# Substitutions in a minibinder against UPF0102 protein A3G90_00850

The target is the bacterial UPF0102 protein A3G90_00850.

Target sequence: MEPSSKKHNNKLIGNYGEEIAANYLKKQGFVILSRNYLQKWGEIDIVARRTDKVHFVEVKTVSYETKELLRSSVSRGTWRPEDNVHPYKIKKLSRAIESWLMQFKYDGEWQIDVLAVKVVTREKFATVKYIPNVIF

Starting binder: MKKLTAEEQLPKLVDAFFEASEKVNFTDEEFNILLQEYLKIMYRMRKNKAKGRYVIIITVNGKELRIPIELQ

Here is the predicted structure of the unmutated complex.
Amino acid sequence: MEPSSKKHNNKLIGNYGEEIAANYLKKQGFVILSRNYLQKWGEIDIVARRTDKVHFVEVKTVSYETKELLRSSVSRGTWRPEDNVHPYKIKKLSRAIESWLMQFKYDGEWQIDVLAVKVVTREKFATVKYIPNVIF
Amino acid sequence: MKKLTAEEQLPKLVDAFFEASEKVNFTDEEFNILLQEYLKIMYRMRKNKAKGRYVIIITVNGKELRIPIELQ
Repeated sequence: MEPSSKKHNNKLIGNYGEEIAANYLKKQGFVILSRNYLQKWGEIDIVARRTDKVHFVEVKTVSYETKELLRSSVSRGTWRPEDNVHPYKIKKLSRAIESWLMQFKYDGEWQIDVLAVKVVTREKFATVKYIPNVIF
Repeated sequence: MKKLTAEEQLPKLVDAFFEASEKVNFTDEEFNILLQEYLKIMYRMRKNKAKGRYVIIITVNGKELRIPIELQ
């Protein structure tokens, strides 16, 4: 049960970030096909379709207490490979993608995208950076 | 001995790609092309219920990736 309050707060931030990401995608003309597609060996945060192409979307959420702290992170870049992309994570995502393709019998084109969501918790402010066709 | 379900085989098939890919230096773009193509091939073979041992061969920019697999 420990540390449950810290783990609960991180889950709330992640859930909020995913909701922001889903709304962002809808505004960009995507149709959400699946959310939190979970398998024993991996998961996909959001599966979305625009035109005839499916997008497997990984949502990366990072929180900051204030806009000043967020501003300092932007000077070093808004997204870092070591923060989002590990070989183990890529393996898990690939397994989940194959499961999704089999389950929904999808033969079409697809790609992997990242949505980098930065949340400022004290101000209910967030930014979204869409990184299409991410390379592992 | 023990026959694996389709779901139990999937991690092994994905791991085979990553193990083979470690032996060749691919750019990020090359790696993405190879991974997407491999996943498409795996889907088609599994959908068609292919069984047995295979070596999947995919080429990008003159670089060859050879992936030994077994489908049960």

All structures and binding effects here are computed, and only experiments could confirm them.

## L10H/D28M

Q: In binder helix 1, Leu10 touches target Trp41, Arg95, Glu98 and Ser99. In helix 2, Asp28 touches target Ile135. What happens with histidine and methionine in their places?

A: The mutant is predicted to bind more weakly, so the start remains the working design. No reliable pose emerges. Polar histidine may pack less well than leucine, though either substitution could be responsible.

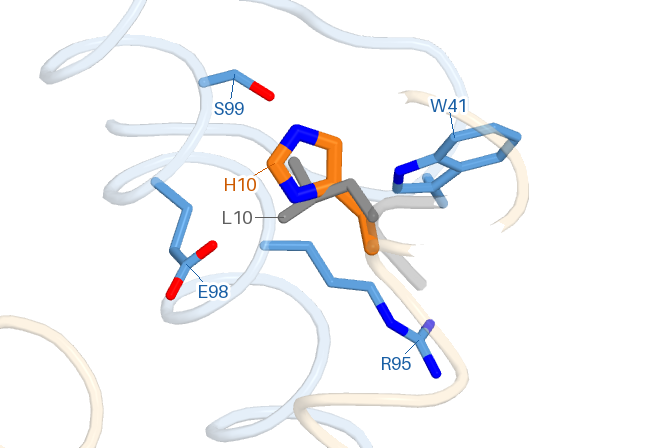
L10H, with the old side chain gray, the new one orange, and target Trp41, Arg95, Glu98 and Ser99 blue. Each close-up shows one of several predicted models, with close polar atoms joined by dashes; the description keeps to bonds found in a majority of the models.

## L39F/K47R

Q: Binder Leu39 rests on target Trp110, and binder Lys47 forms a salt bridge with target Asp107. How do phenylalanine and arginine compare?

A: The mutant scores about level with the working design and is not kept. Phe39 reaches target Ser94, Ile97, Glu98, Leu101 and Trp110, but Arg47 loses the salt bridge, and binder Tyr43 lets go of target Glu98, Leu101 and Met102. Gains and losses may cancel.

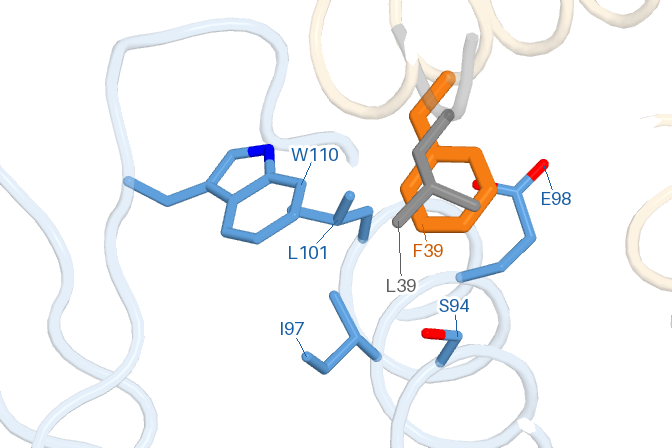
L39F beside target Ser94, Ile97, Glu98, Leu101 and Trp110.

## K40E/R46E

Q: Binder Lys40 and Arg46 form salt bridges with target Glu109 and Glu98 respectively, and Arg46 also touches target Met102. What if both become glutamate?

A: This is a poorer predicted binder, with no dependable pose. Both substitutions put an acid opposite an acid, probably turning attraction into repulsion.

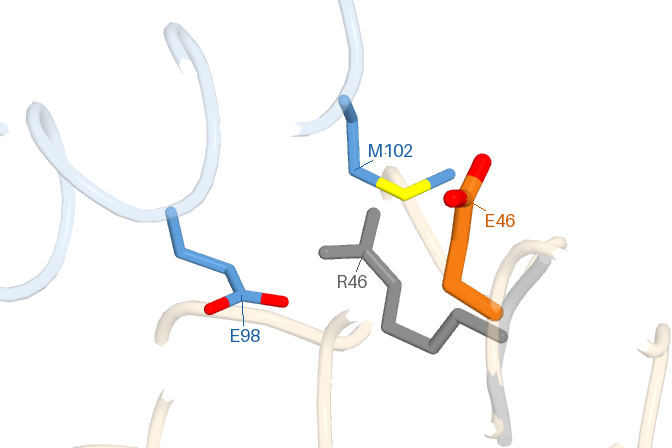
R46E, laid onto the earlier pose, with target Glu98 and Met102.

## E29Y/L39A

Q: Binder Glu29 only grazes target Ile135, while binder Leu39 meets target Trp110. What follows from enlarging the first to tyrosine and trimming the second to alanine?

A: The pair scores below the working design, and its placement is uncertain. Alanine may be too short to reach the target's tryptophan, though the tyrosine could also contribute.

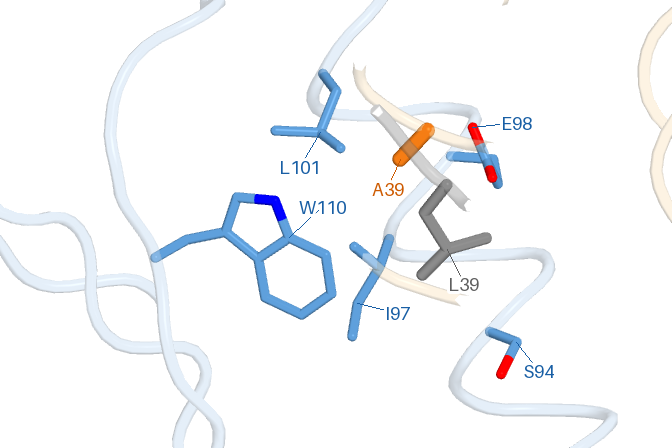
L39A with target Ser94, Ile97, Glu98, Leu101 and Trp110.

## F18I

Q: Phe18, in binder helix 1, lies against target Ile90 and Lys91. What does exchanging its flat ring for branched isoleucine do?

A: The mutant is predicted to bind much more tightly and becomes the working design. The binder shifts, bringing Ile18 against target Pro87. Binder Leu10, Pro11 and Val14 gain target Ser94, Lys91 and Ile90 respectively, while the first two leave target Trp41. The benefit may come from this reseating as a whole.

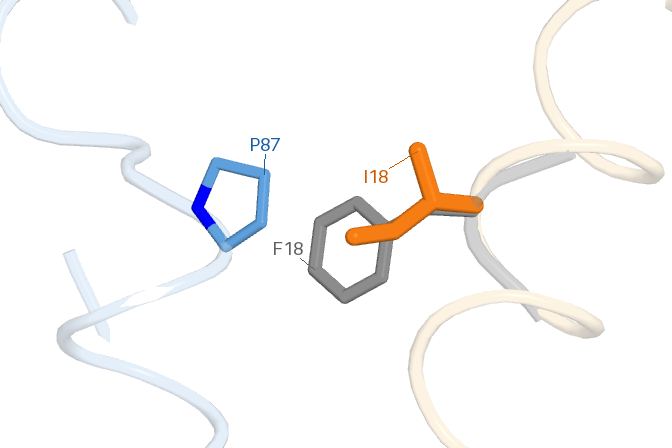
F18I near target Pro87, with the old binder laid onto the new pose.

## I18V

Q: Binder Ile18 now touches target Pro87. How does valine, similarly branched but one carbon shorter, fare?

A: It scores far below the working design, and the binder cannot be placed with confidence. This seating plausibly depends on isoleucine's extra reach.

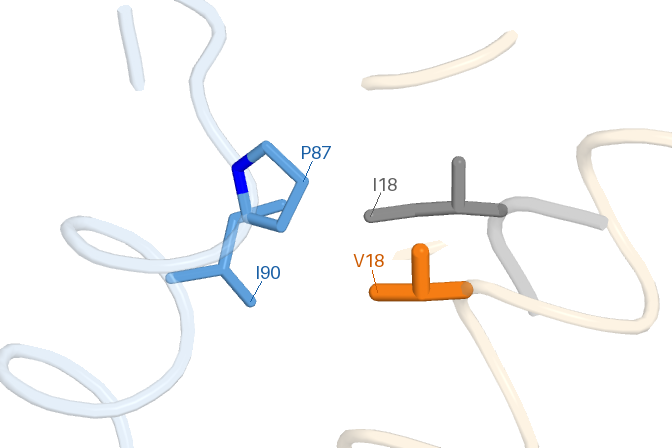
I18V beside target Pro87 and Ile90.

## L39V

Q: In the shifted pose, binder Leu39 only brushes target Ser94, Trp110, Ile112 and Ile135. What happens with valine here?

A: The mutant is predicted to bind far worse and has no trustworthy pose. Such light contacts hardly explain so large a loss. Valine's shorter reach or lower preference for helices may matter.

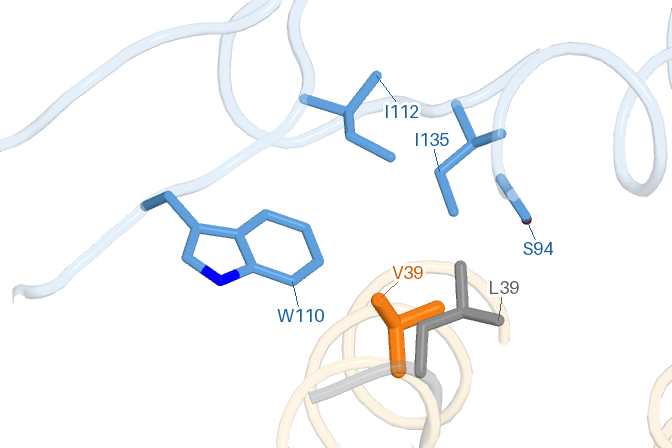
L39V, laid onto the earlier pose, with target Ser94, Trp110, Ile112 and Ile135.

## D15E/K40I

Q: Binder Asp15 forms a salt bridge with target Lys91. Binder Lys40 lies along target Trp110 and hydrogen-bonds to its backbone. What do glutamate and isoleucine bring?

A: They make a much poorer predicted binder, with unresolved contacts. Isoleucine's side chain cannot supply that hydrogen bond, and the longer glutamate may misalign the salt bridge despite keeping the charge.

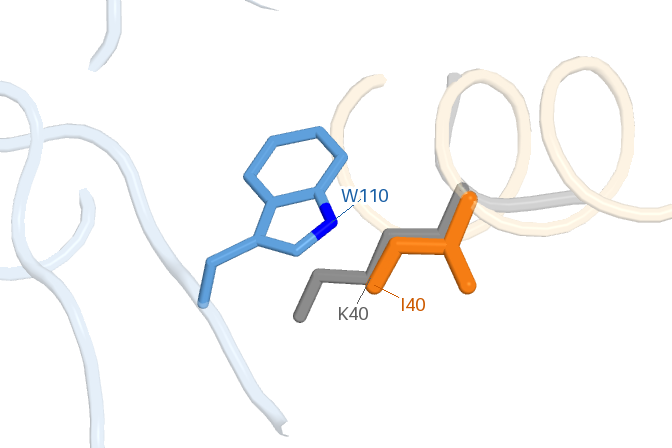
K40I, laid onto the earlier pose, with target Trp110.

## Q36Y/K40A

Q: Binder Gln36 hydrogen-bonds to the backbone of target Ile112 and Asn133, as binder Lys40 does to that of target Trp110. Suppose they become tyrosine and alanine?

A: The result is far inferior by the score, and no clear pose emerges. Tyrosine cannot reproduce glutamine's amide and alanine lacks lysine's amine, so lost bonds to the target backbone are a likely cause.

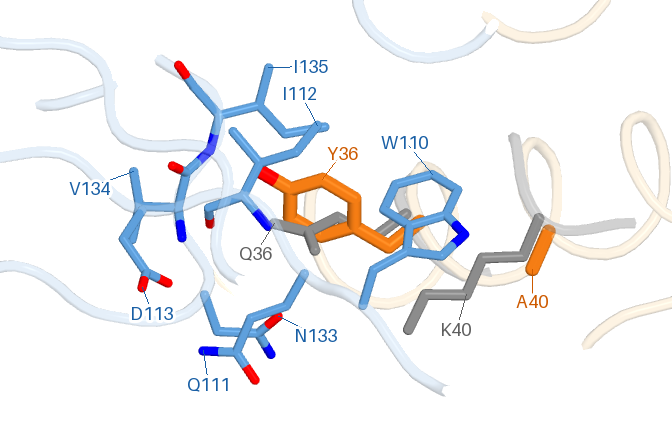
Q36Y/K40A, laid onto the earlier pose, with target residues including Trp110, Ile112 and Asn133.

## I18R/Q36N

Q: What if binder Ile18, against target Pro87, becomes arginine, while binder Gln36, bonded to target Ile112 and Asn133, shortens to asparagine?

A: The mutant is predicted to bind much more weakly, without a reliable placement. Arginine brings charge to a nonpolar contact, and asparagine's amide may fall short of its partners. Either could account for the loss.

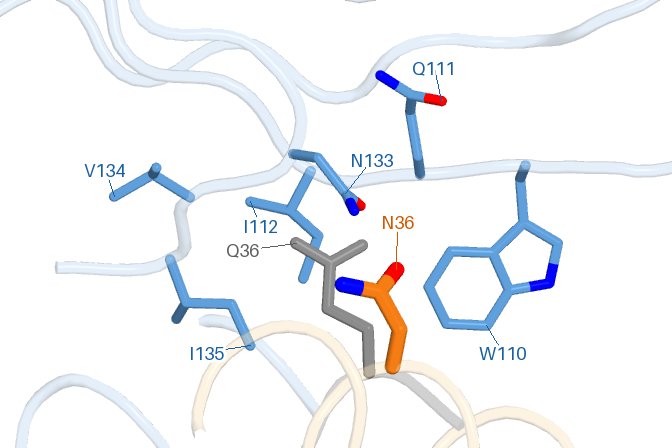
Q36N, laid onto the earlier pose, with target residues including Ile112, Asn133 and Ile135.

## N32L/Y43M

Q: Binder Asn32 touches target Val134 and hydrogen-bonds to the backbone of target Ile135. Binder Tyr43 covers target Glu98, Leu101 and Met102. How do leucine and methionine serve instead?

A: Together they score far below the working design and leave the pose in doubt. Leucine gives up a hydrogen-bonding amide and methionine a broad ring, and both losses may count.

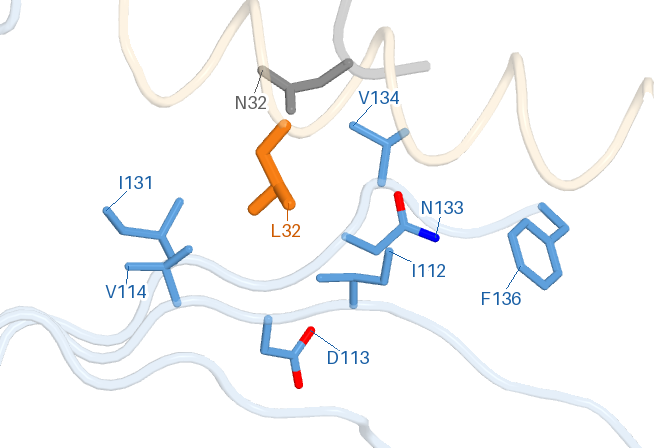
N32L amid target residues including Asn133, Val134 and Phe136.

## F31K/M42I

Q: In binder helix 2, Phe31 touches target Val85, while Met42 has no lasting target partner. What comes of lysine and isoleucine here?

A: This mutant is a better predicted binder and becomes the working design. Neither new residue holds a steady target contact. Binder Tyr43, however, leaves target Met102, meets target Ile97 and Trp110, and hydrogen-bonds to the backbone of target Ser94. The benefit appears indirect and cannot be assigned to either substitution.

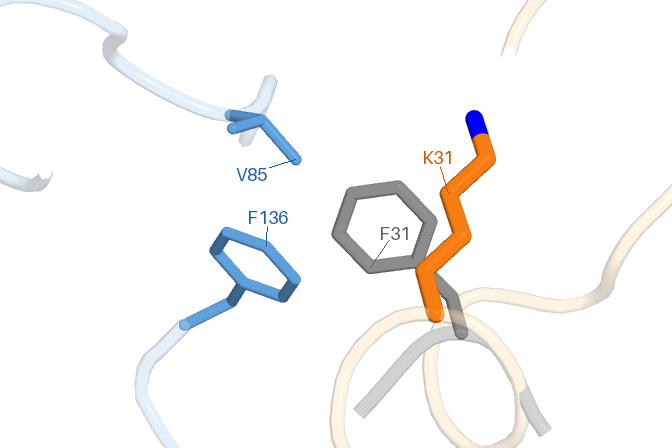
F31K with target Val85 and Phe136.

## V14I/I18F

Q: Binder Val14 touches target Ile90 and Lys91, and binder Ile18 touches target Pro87. What if position 14 grows to isoleucine as 18 returns to phenylalanine?

A: The pair is superior by the score and is carried forward. The pose shifts again: Ile14 meets target Lys91, Ser94 and Arg95, and Phe18 meets target Ile90, Lys91 and Phe136. Binder Pro11 also regains target Trp41. Since isoleucine is preferred at 18 in the starting sequence, the choice there probably depends on the residues at 14, 31 or 42.

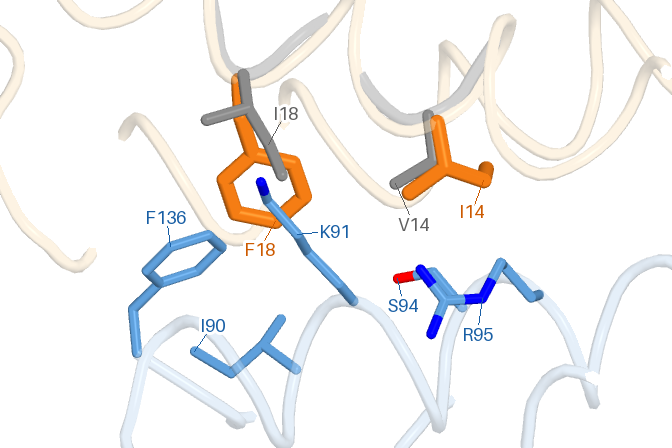
V14I/I18F with target Ile90, Lys91, Ser94, Arg95 and Phe136, the old binder laid onto the new pose.

## P11V/D28K

Q: Binder Pro11 sits against target Trp41 and Arg95, and binder Asp28 against target Phe136. What do valine and a charge reversal to lysine change?

A: Predicted binding is essentially unchanged, and the working design stays. Val11 keeps only target Arg95, and binder Glu7 loses its hydrogen bond to target Trp41. Lys28 still touches target Phe136, suggesting that this contact needs no particular charge.

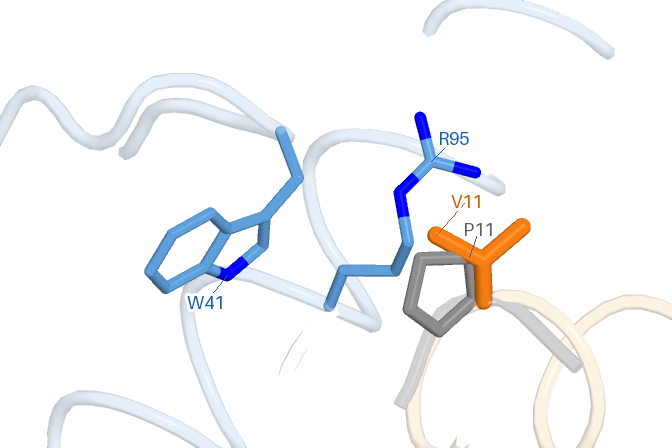
P11V beside target Trp41 and Arg95.

## D28N/L39P

Q: Binder Asp28 meets target Phe136, and binder Leu39 now lies against target Ser94, Glu98 and Trp110. How do asparagine and proline fare?

A: The mutant is predicted to bind far worse, with no settled pose. Proline is the likelier cause, since it lacks the backbone NH needed in the middle of a helix, but it is not tested alone.

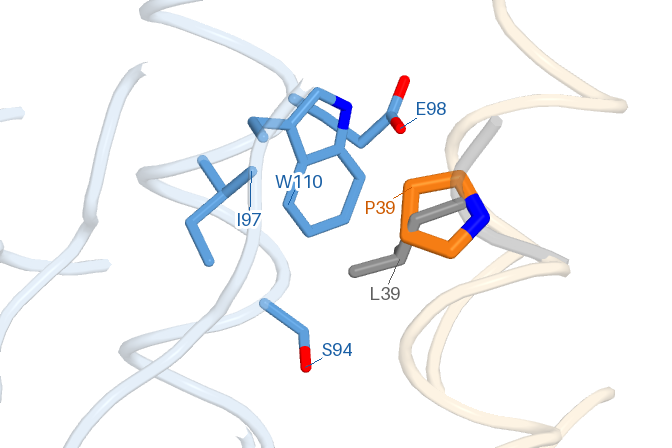
L39P, laid onto the earlier pose, with target Ser94, Ile97, Glu98 and Trp110.

## F18D/K31H

Q: Binder Phe18 nestles among target Ile90, Lys91 and Phe136, the last of which binder Lys31 now touches too. What happens with aspartate at 18 and histidine at 31?

A: A far poorer predicted binder results, and its contacts are uncertain. Replacing a large ring with a small acid probably sacrifices hydrophobic packing, even with a target lysine nearby. Histidine's share is unknown.

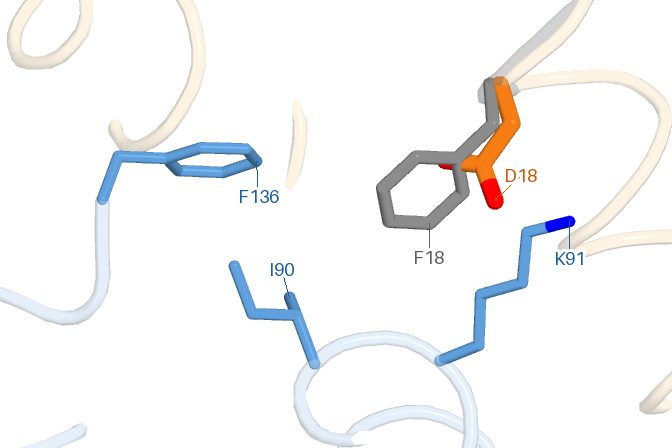
F18D, laid onto the earlier pose, with target Ile90, Lys91 and Phe136.

## L39H/Y43W

Q: Binder Leu39 touches target Ser94, Glu98 and Trp110. Binder Tyr43 rests on target Leu101 and Met102 and hydrogen-bonds to target Asp107 and the Tyr106 backbone. What about histidine and tryptophan?

A: The mutant scores far below the working design and yields no convincing pose. Histidine may be too polar for leucine's place, while tryptophan is bulkier than tyrosine and lacks its hydroxyl.

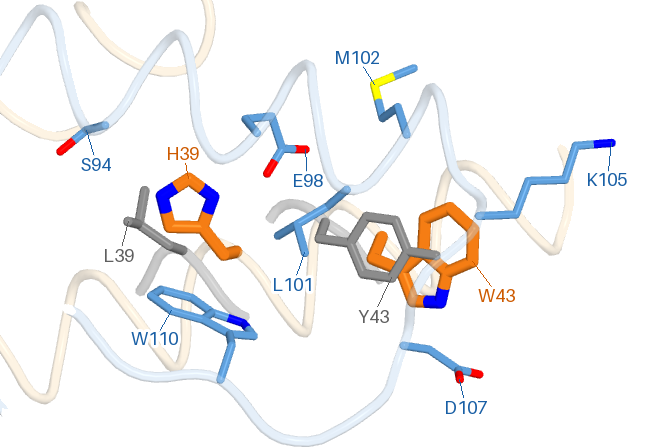
L39H/Y43W with target residues including Glu98, Leu101, Met102, Asp107 and Trp110.

## V14I/F31K/M42I

The best design overall carries these three net substitutions and is predicted to bind far more tightly than the start, with a confidently modelled interface.

Its sequence: MKKLTAEEQLPKLIDAFFEASEKVNFTDEEKNILLQEYLKIIYRMRKNKAKGRYVIIITVNGKELRIPIELQ

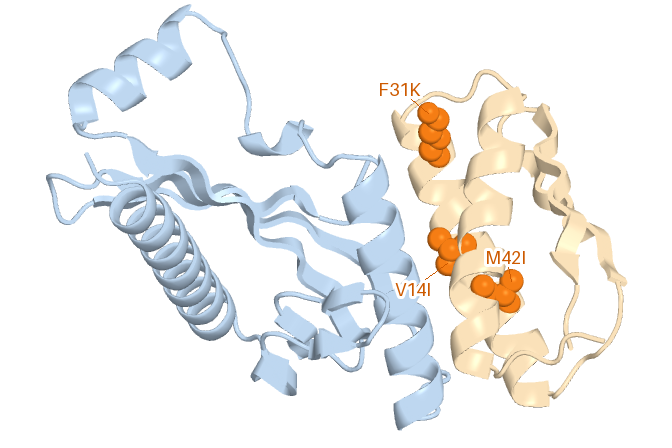
The final complex, with the target pale blue, the binder pale orange, and the side chains of V14I/F31K/M42I as orange spheres.

The predictions favor a binder that grips this target with two helices. On helix 1, they favor hydrophobic residues at 10, 14 and 18 against the target helix from Ile90 to Glu98, with binder Asp15 paired to target Lys91. Position 18 is best chosen in context: isoleucine suits the starting sequence, and phenylalanine works alongside binder Ile14, Lys31 and Ile42.

On helix 2, the favored design uses the amides of Asn32 and Gln36 to hydrogen-bond with the target's Asn133 to Phe136 stretch. Binder Leu39 and Lys40 cover target Trp110, and binder Tyr43 offers a ring to target Leu101 and Met102 and a hydroxyl to the adjoining loop. Binder Arg46 and Lys47 supply positive charges for target Glu98 and Asp107.

Binder positions 11 and 28 appear tolerant. The predictions disfavor valine or charge at 18, small or polar residues or proline at 39, acids at 40 and 46, and replacing the hydrogen-bonding side chains at 32, 36, 40 and 43. Of these warnings, only those against valine at 18 and 39 rest on single substitutions; the others are inferred from pairs.